# Nanobody design against molybdopterin converting factor subunit 1

The target was archaeal molybdopterin converting factor subunit 1, possibly a single domain of it.

Target sequence: MKVKVKYFASHREATGLDEEVISIDDEKSVSELFDILSEKHPELAKFKKHTLFSINRQYANLDTKLKDNDELAMFPPVSGG

Starting nanobody, numbered sequentially: EVQLVESGGGLVQAGGSLRLSCAASGSTLSSQLLRWYRQAPGKQRELVASIPSDGSTRYVDSVKGRFTISRDNAENTLYLQMNSLKPEDTAVYYCWDPGPEGSVTAYWGQGTQVTVSS

Co-folded model of the target and the binder:
Amino acid sequence: MKVKVKYFASHREATGLDEEVISIDDEKSVSELFDILSEKHPELAKFKKHTLFSINRQYANLDTKLKDNDELAMFPPVSGG
Amino acid sequence: EVQLVESGGGLVQAGGSLRLSCAASGSTLSSQLLRWYRQAPGKQRELVASIPSDGSTRYVDSVKGRFTISRDNAENTLYLQMNSLKPEDTAVYYCWDPGPEGSVTAYWGQGTQVTVSS
């Protein structure tokens, strides 16, 4: 299955990427995929507790399962001003 | 089987210079994005520099103005020119390649030791 990962704000700064496509061979939760990406991009590991996620522009939890062709976005919590 | 091999490390006096090289065996280095990382004893591996396909290089603040990342596509080689070296630059330096499209695993080199004495 393929997932498009989008990095915003401090996550984009940490990875140096706006987005990338990841191919995984089995169903993964958001938490599991974040850990995989943290192996690929060591800079991400420290952000796990400070990351909000969305799948296809809808907020998602760490336990949410990803599906083929999902877009996973990650970004820091934003203070509503 | 792609292997990244770093070279050019060594012992150097503070203020000195080194040029690191990274070559790939069995494939070409990615045209998308290449990086140098370093890991000092007892610390986590940290990003040092990156060079995307458009050539807009980025550096961690502690090395800006001192280090230059570059690539030579004809030679299939990534470089890191390190000038004005400081003892805090002491680390094992690794090159990084994102792998083929879709890869969940990056390619890492074995590392080359850089030791800067005061």

All structures and binding effects here were predicted by computer modelling, and none was measured.

## 1. Position 102

The first variant put threonine in place of Gly102, a CDR3 residue whose backbone hydrogen-bonded to that of the target's Ser23. The swap was expected to reduce affinity. Threonine kept the bond and added packing on target Val21, Ile22 and Ser23, so the contacts did not explain the loss. The loop may need glycine's flexibility.

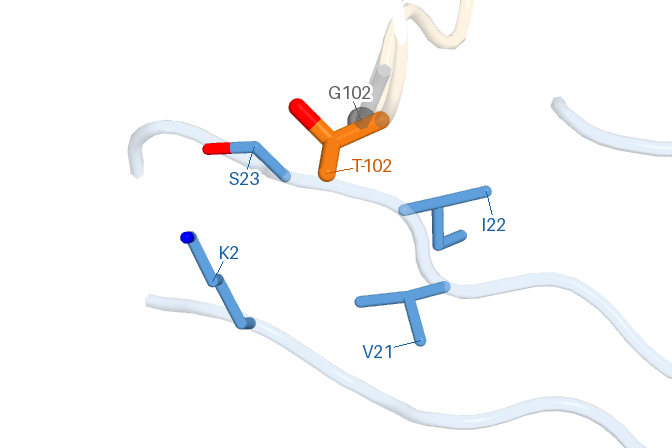
Threonine in place of Gly102 near target Val21, Ile22 and Ser23, with the old side chain gray, the new one orange and the target blue. Each close-up shows one of several predicted models, with close polar atoms joined by dashes; the text counts only contacts that most of the models share.

## 2. Positions 33, 58 and 106

Aspartate went in place of Leu33 (CDR1), tyrosine in place of Arg58 (CDR2) and serine in place of Ala106 (CDR3). Leu33 had rested on the target's Leu17, Ala106 had grazed its Lys40, and Arg58 had no stable partner. A large loss was predicted, with no reliable binding pose. A charge beside leucine could be costly, but the swaps were not tested separately.

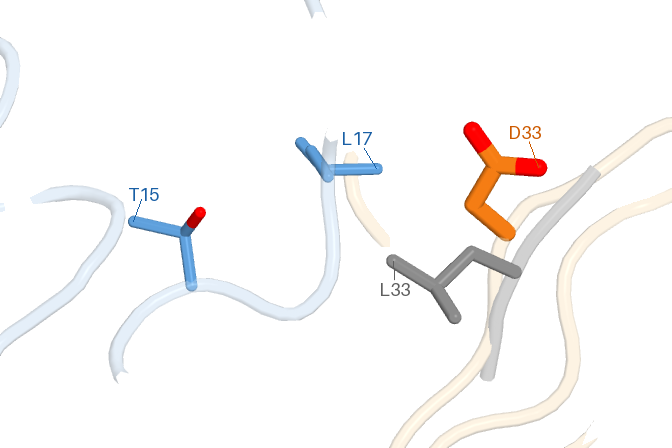
Aspartate in place of Leu33, with target Thr15 and Leu17.

## 3. Position 104

Proline was tried in place of Val104, which packed from CDR3 against the target's Ile22 and Ile36. The calculation favored this variant, and it became the best design so far. Proline only brushed target Ile22, Ser23, Ile36 and Lys40, so the benefit may have come from stiffening the loop in a suitable shape.

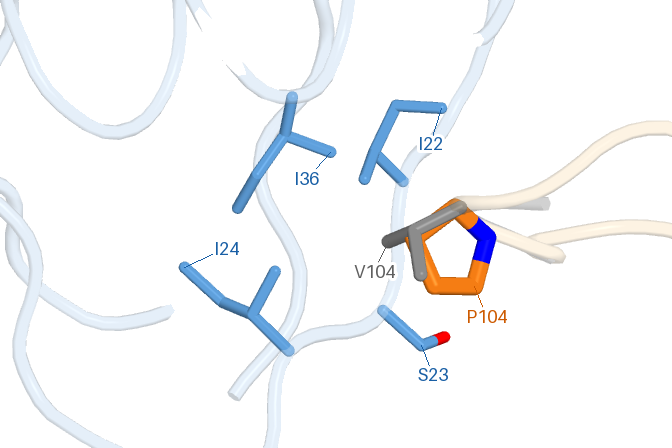
Proline in place of Val104, with target Ile22, Ser23, Ile24 and Ile36.

## 4. Position 35

This variant had phenylalanine in place of Arg35. In the Pro104 design, this CDR1 arginine hydrogen-bonded to the target's Thr15 backbone and His41 and formed a salt bridge with its Glu43. The swap was computed to be highly unfavorable, and the nanobody could not be placed with confidence. Phenylalanine has neither a charge nor side-chain hydrogen-bond donors, which probably explains the result.

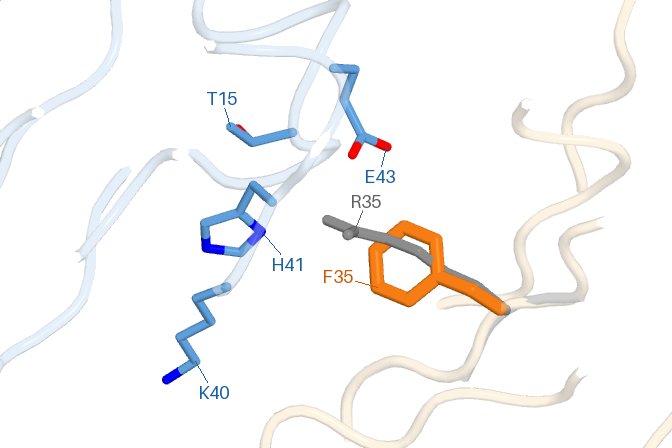
Phenylalanine in place of Arg35, overlaid on the earlier pose, with target Thr15, His41 and Glu43.

## 5. Positions 33, 96 and 98

The swaps were tryptophan in place of Leu33 and, in CDR3, phenylalanine in place of Trp96 and aspartate in place of Pro98. Leu33 had touched target Leu17, Trp96 had packed on target His41 and hydrogen-bonded to the Lys40 backbone, and Pro98's backbone had also bonded to that lysine. The combination was predicted to destabilize the complex greatly, leaving its pose uncertain. Losing tryptophan's ring NH was one possible cause among several.

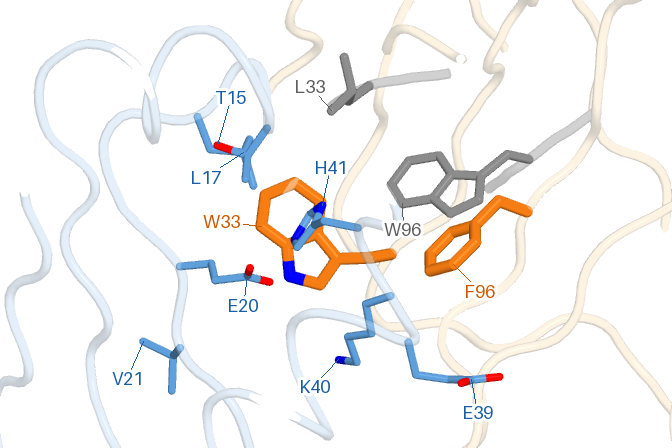
Phenylalanine in place of Trp96 and tryptophan in place of Leu33, with target Leu17, Lys40 and His41.

## 6. Positions 35, 98 and 102

Glutamine was put in place of Arg35, methionine in place of Pro98 and arginine in place of Gly102. The old residues had bonded to the target's Thr15, His41 and Glu43 (Arg35), Lys40 (Pro98) and Ser23 (Gly102). The calculation strongly disfavored the variant and found no dependable pose. Glutamine is shorter than arginine and cannot form a salt bridge, which may have contributed.

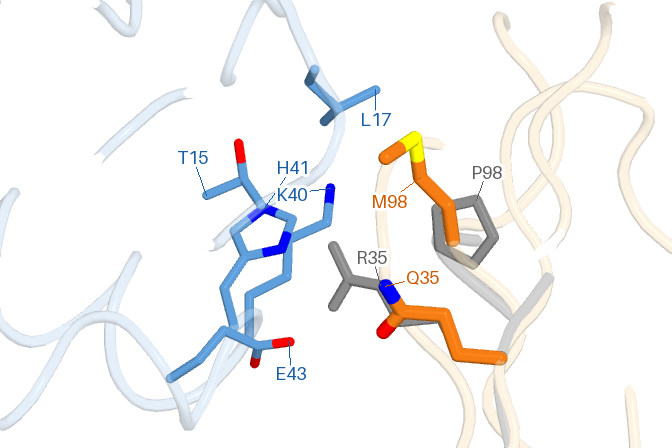
Methionine in place of Pro98 and glutamine in place of Arg35, overlaid on the earlier pose, with target Thr15, Lys40, His41 and Glu43.

## 7. Positions 35, 98 and 102

The same positions, with the same original contacts, received tyrosine in place of Arg35, isoleucine in place of Pro98 and asparagine in place of Gly102. Affinity was expected to fall sharply, and no convincing complex emerged. Removing arginine's charge was a plausible cause, though this variant could not isolate it.

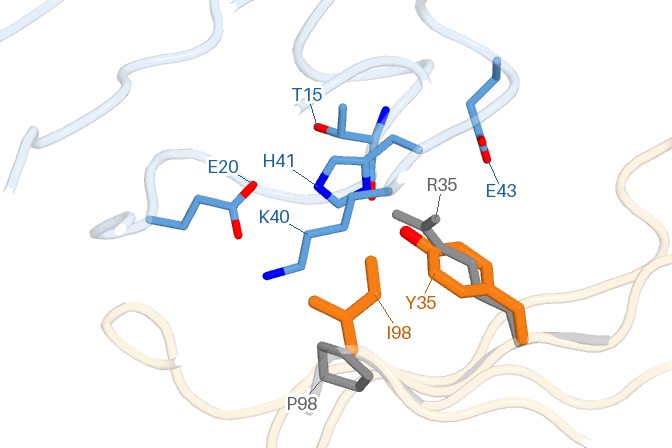
Tyrosine in place of Arg35 and isoleucine in place of Pro98, overlaid on the earlier pose, with target Thr15, Lys40, His41 and Glu43.

## 8. Positions 58, 102 and 104

Serine went in place of Arg58, asparagine in place of Gly102 and valine back in place of Pro104. Arg58 by now lay against target Glu13, Gly102 bonded to target Ser23, and Pro104 made only light contacts. The result was a large predicted loss.

Ser58 had no steady partner, and the nanobody's framework Tyr37 stopped packing on target Glu43. Asn102 kept the backbone bond and touched target Val21 and Ile22, while Val104 again packed on target Ile22 and Ile36. Undoing the proline probably accounted for part of the loss.

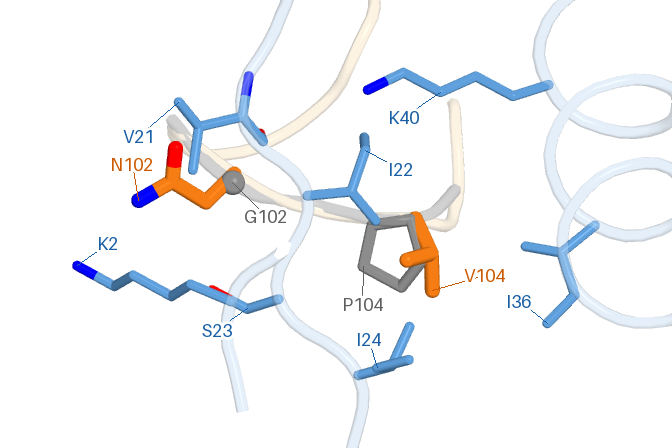
Valine in place of Pro104 and asparagine in place of Gly102, with target Val21, Ile22, Ser23 and Ile36.

## 9. Position 52

Phenylalanine was tried in place of Pro52, a CDR2 residue without lasting target contact. This was computed to be unfavorable. The ring reached target Gly16, and Arg35 gained packing on target Thr15, but Arg35's salt bridge and Pro98's backbone bond both disappeared. The bulky ring may have nudged the nanobody away from these polar contacts.

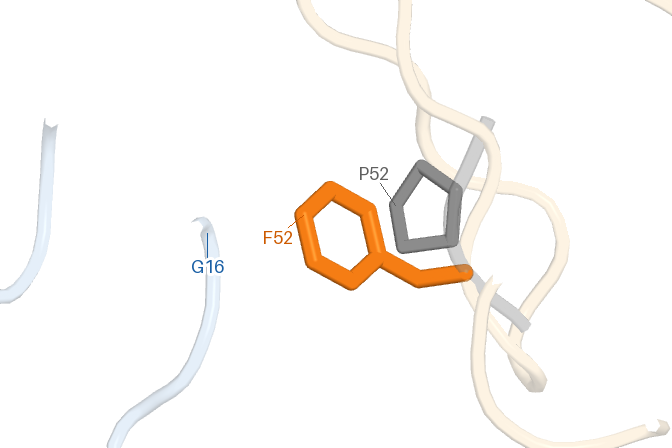
Phenylalanine in place of Pro52, with target Gly16.

## 10. Position 106

Tyrosine went in place of Ala106, which had just reached the target's Lys40. The swap was predicted to destabilize the complex severely, and no pose was trustworthy. There may be too little room here for an aromatic ring.

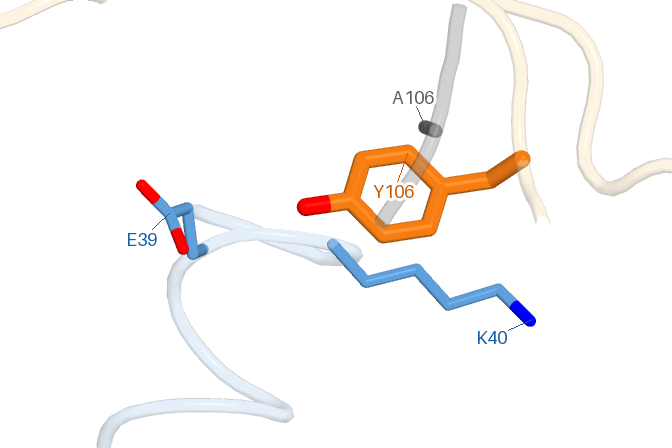
Tyrosine in place of Ala106, with target Glu39 and Lys40.

## 11. Position 105

This variant carried leucine in place of Thr105, another CDR3 residue in faint contact with target Lys40. It was heavily disfavored by the calculation and gave no reliable pose. So slight a contact did not explain the loss, and threonine may instead support the loop's shape.

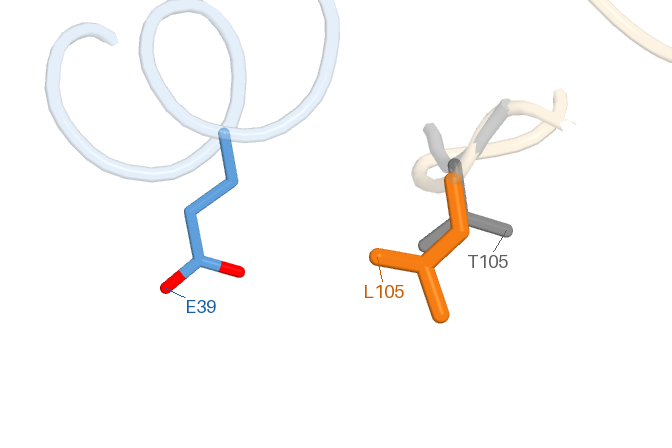
Leucine in place of Thr105, overlaid on the earlier pose, with target Glu39.

## 12. Positions 35, 58 and 105

Proline went in place of both Arg35 and Arg58, and serine in place of Thr105. The old residues had supplied the three polar links of Arg35, packing on target Glu13 and a light touch on target Lys40, respectively. A large loss was predicted, and the binding mode was unresolved. The prolines removed two positive charges near glutamates and may also have distorted the nanobody's strands.

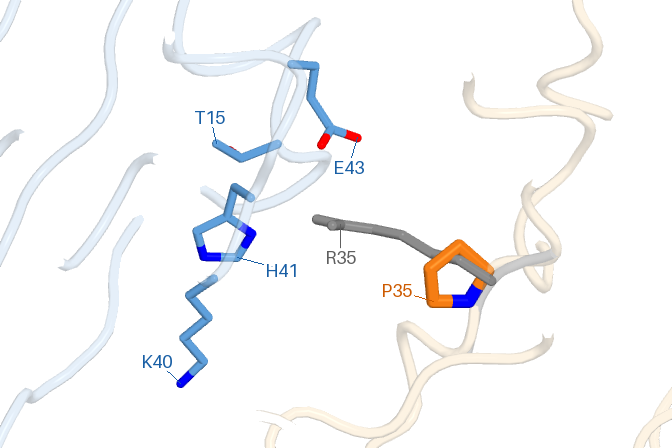
Proline in place of Arg35, overlaid on the earlier pose, with target Thr15, His41 and Glu43.

## 13. Position 35

Tyrosine in place of Arg35, the partner of target Thr15, His41 and Glu43, was now tested alone. It was expected to reduce affinity greatly, and the model settled on no clear pose. One hydroxyl apparently could not substitute for arginine's charged group, and this swap could have been enough to explain variant 7.

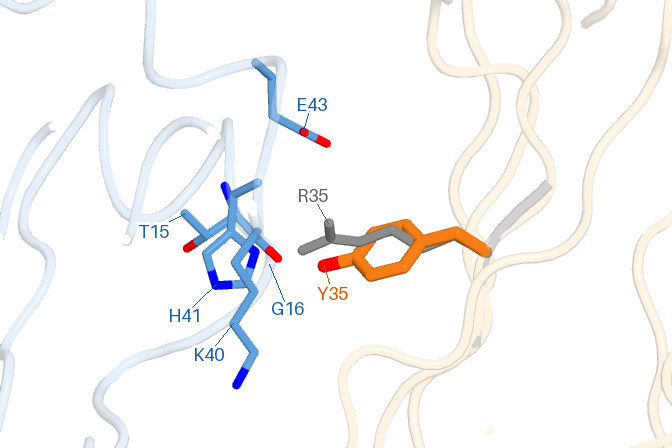
Tyrosine in place of Arg35, overlaid on the earlier pose, with target Thr15, Gly16, His41 and Glu43.

## 14. Positions 53, 100 and 102

Aspartate went in place of both Ser53 (CDR2) and Gly102, and leucine in place of Pro100 (CDR3). Only Gly102 had a steady contact, its bond to target Ser23. The set was computed to be very unfavorable, with no credible pose. Replacing a proline and a glycine together may have reshaped CDR3.

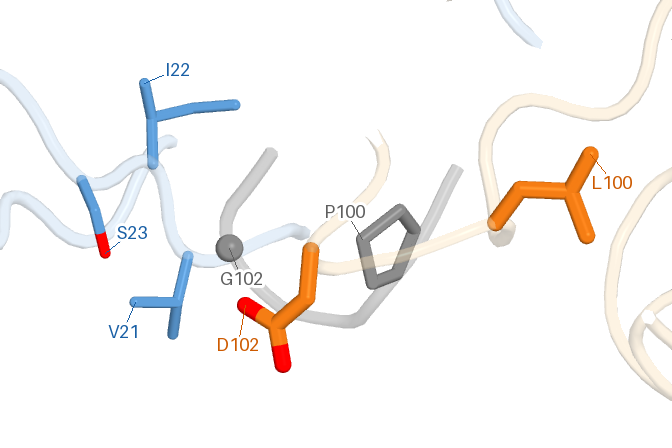
Aspartate in place of Gly102 and leucine in place of Pro100, overlaid on the earlier pose, with target Val21, Ile22 and Ser23.

## 15. Position 98

Tyrosine was put in place of Pro98, whose backbone bonded to the target's Lys40. The swap was expected to enhance affinity, and it joined Pro104 in the best design so far. Tyr98 kept that bond, packed on target Glu20 and Lys40, and hydrogen-bonded to Glu20. Tyrosine probably suited the site because its ring can lie against long side chains while its hydroxyl meets a carboxylate.

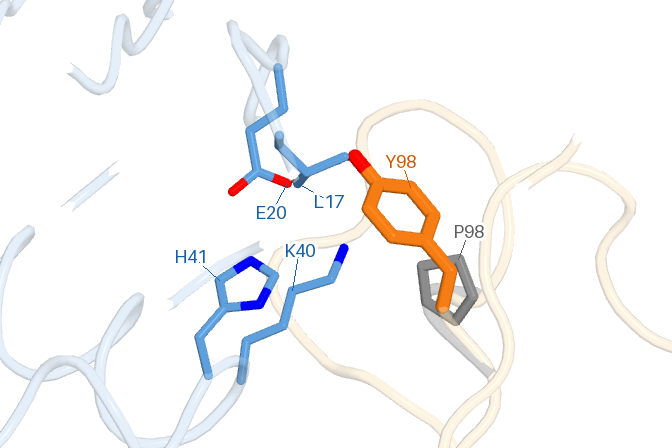
Tyrosine in place of Pro98, with target Glu20 and Lys40.

## 16. Positions 32, 52 and 53

The swaps were aspartate in place of Gln32 (CDR1), arginine in place of Pro52 and asparagine in place of Ser53. None of the old residues had touched the target consistently. Together they gave a predicted gain, and all three were carried forward.

Only Arg52 reached the target, brushing Gly16 and Leu17. Leu33 lost its packing on target Leu17, while Trp96's packing and Tyr98's backbone bond at target Lys40 also vanished. The contacts did not explain the gain, and no single swap could be credited.

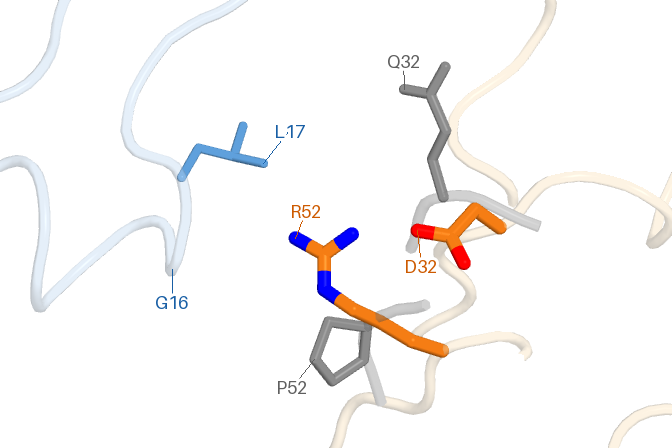
Arginine in place of Pro52 and aspartate in place of Gln32, with target Gly16 and Leu17.

## 17. Positions 35, 103 and 105

Alanine went in place of Arg35, tyrosine in place of Ser103 (CDR3) and serine in place of Thr105. Arg35 still held its three polar links, Ser103's backbone bonded to target Lys40, and Thr105 grazed that lysine. The calculation strongly disfavored the variant, whose pose was uncertain. This fitted every other replacement of Arg35, though the CDR3 swaps may have contributed.

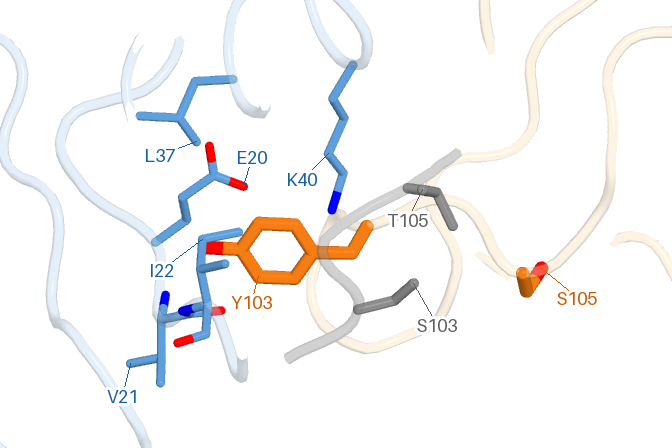
Tyrosine in place of Ser103 and serine in place of Thr105, overlaid on the earlier pose, with target Glu20, Ile22 and Lys40.

## The final design and what the target wants

Variant 16 was the best overall, carrying Asp32, Arg52, Asn53, Tyr98 and Pro104. Its interface was modelled with confidence, and it was predicted to bind far better than the starting nanobody.

Final sequence: EVQLVESGGGLVQAGGSLRLSCAASGSTLSSDLLRWYRQAPGKQRELVASIRNDGSTRYVDSVKGRFTISRDNAENTLYLQMNSLKPEDTAVYYCWDYGPEGSPTAYWGQGTQVTVSS

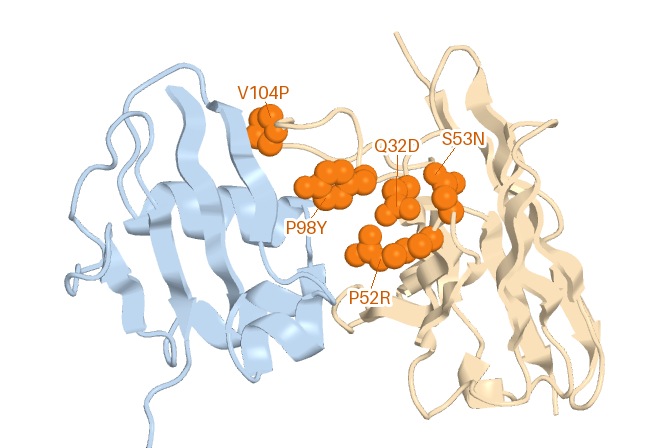
The final complex, with the target pale blue, the nanobody pale orange and the side chains that differ from the start as orange spheres.

The predictions favored a binder with arginine at 35, linking the target's Thr15 backbone, His41 and Glu43. Aromatic residues with hydrogen-bond donors carried much of the rest: Tyr37 met target Pro42 and Glu43, Trp96 met target Lys40 and His41, and Tyr98 met target Glu20 and Lys40. Framework Trp108 packed on target Pro42, and Arg58 bonded to the target's Glu13 backbone. Of these supporting positions, only 98 was varied alone.

In CDR3, the calculations preferred glycine at 102 and proline at 104, with backbone bonds from Gly102 to target Ser23 and from Ser103 to target Lys40. They argued against replacing Arg35, and against phenylalanine at 52, leucine at 105 and tyrosine at 106. Extra packing alone did not ensure a predicted gain, and the favored designs all kept the polar links of Arg35.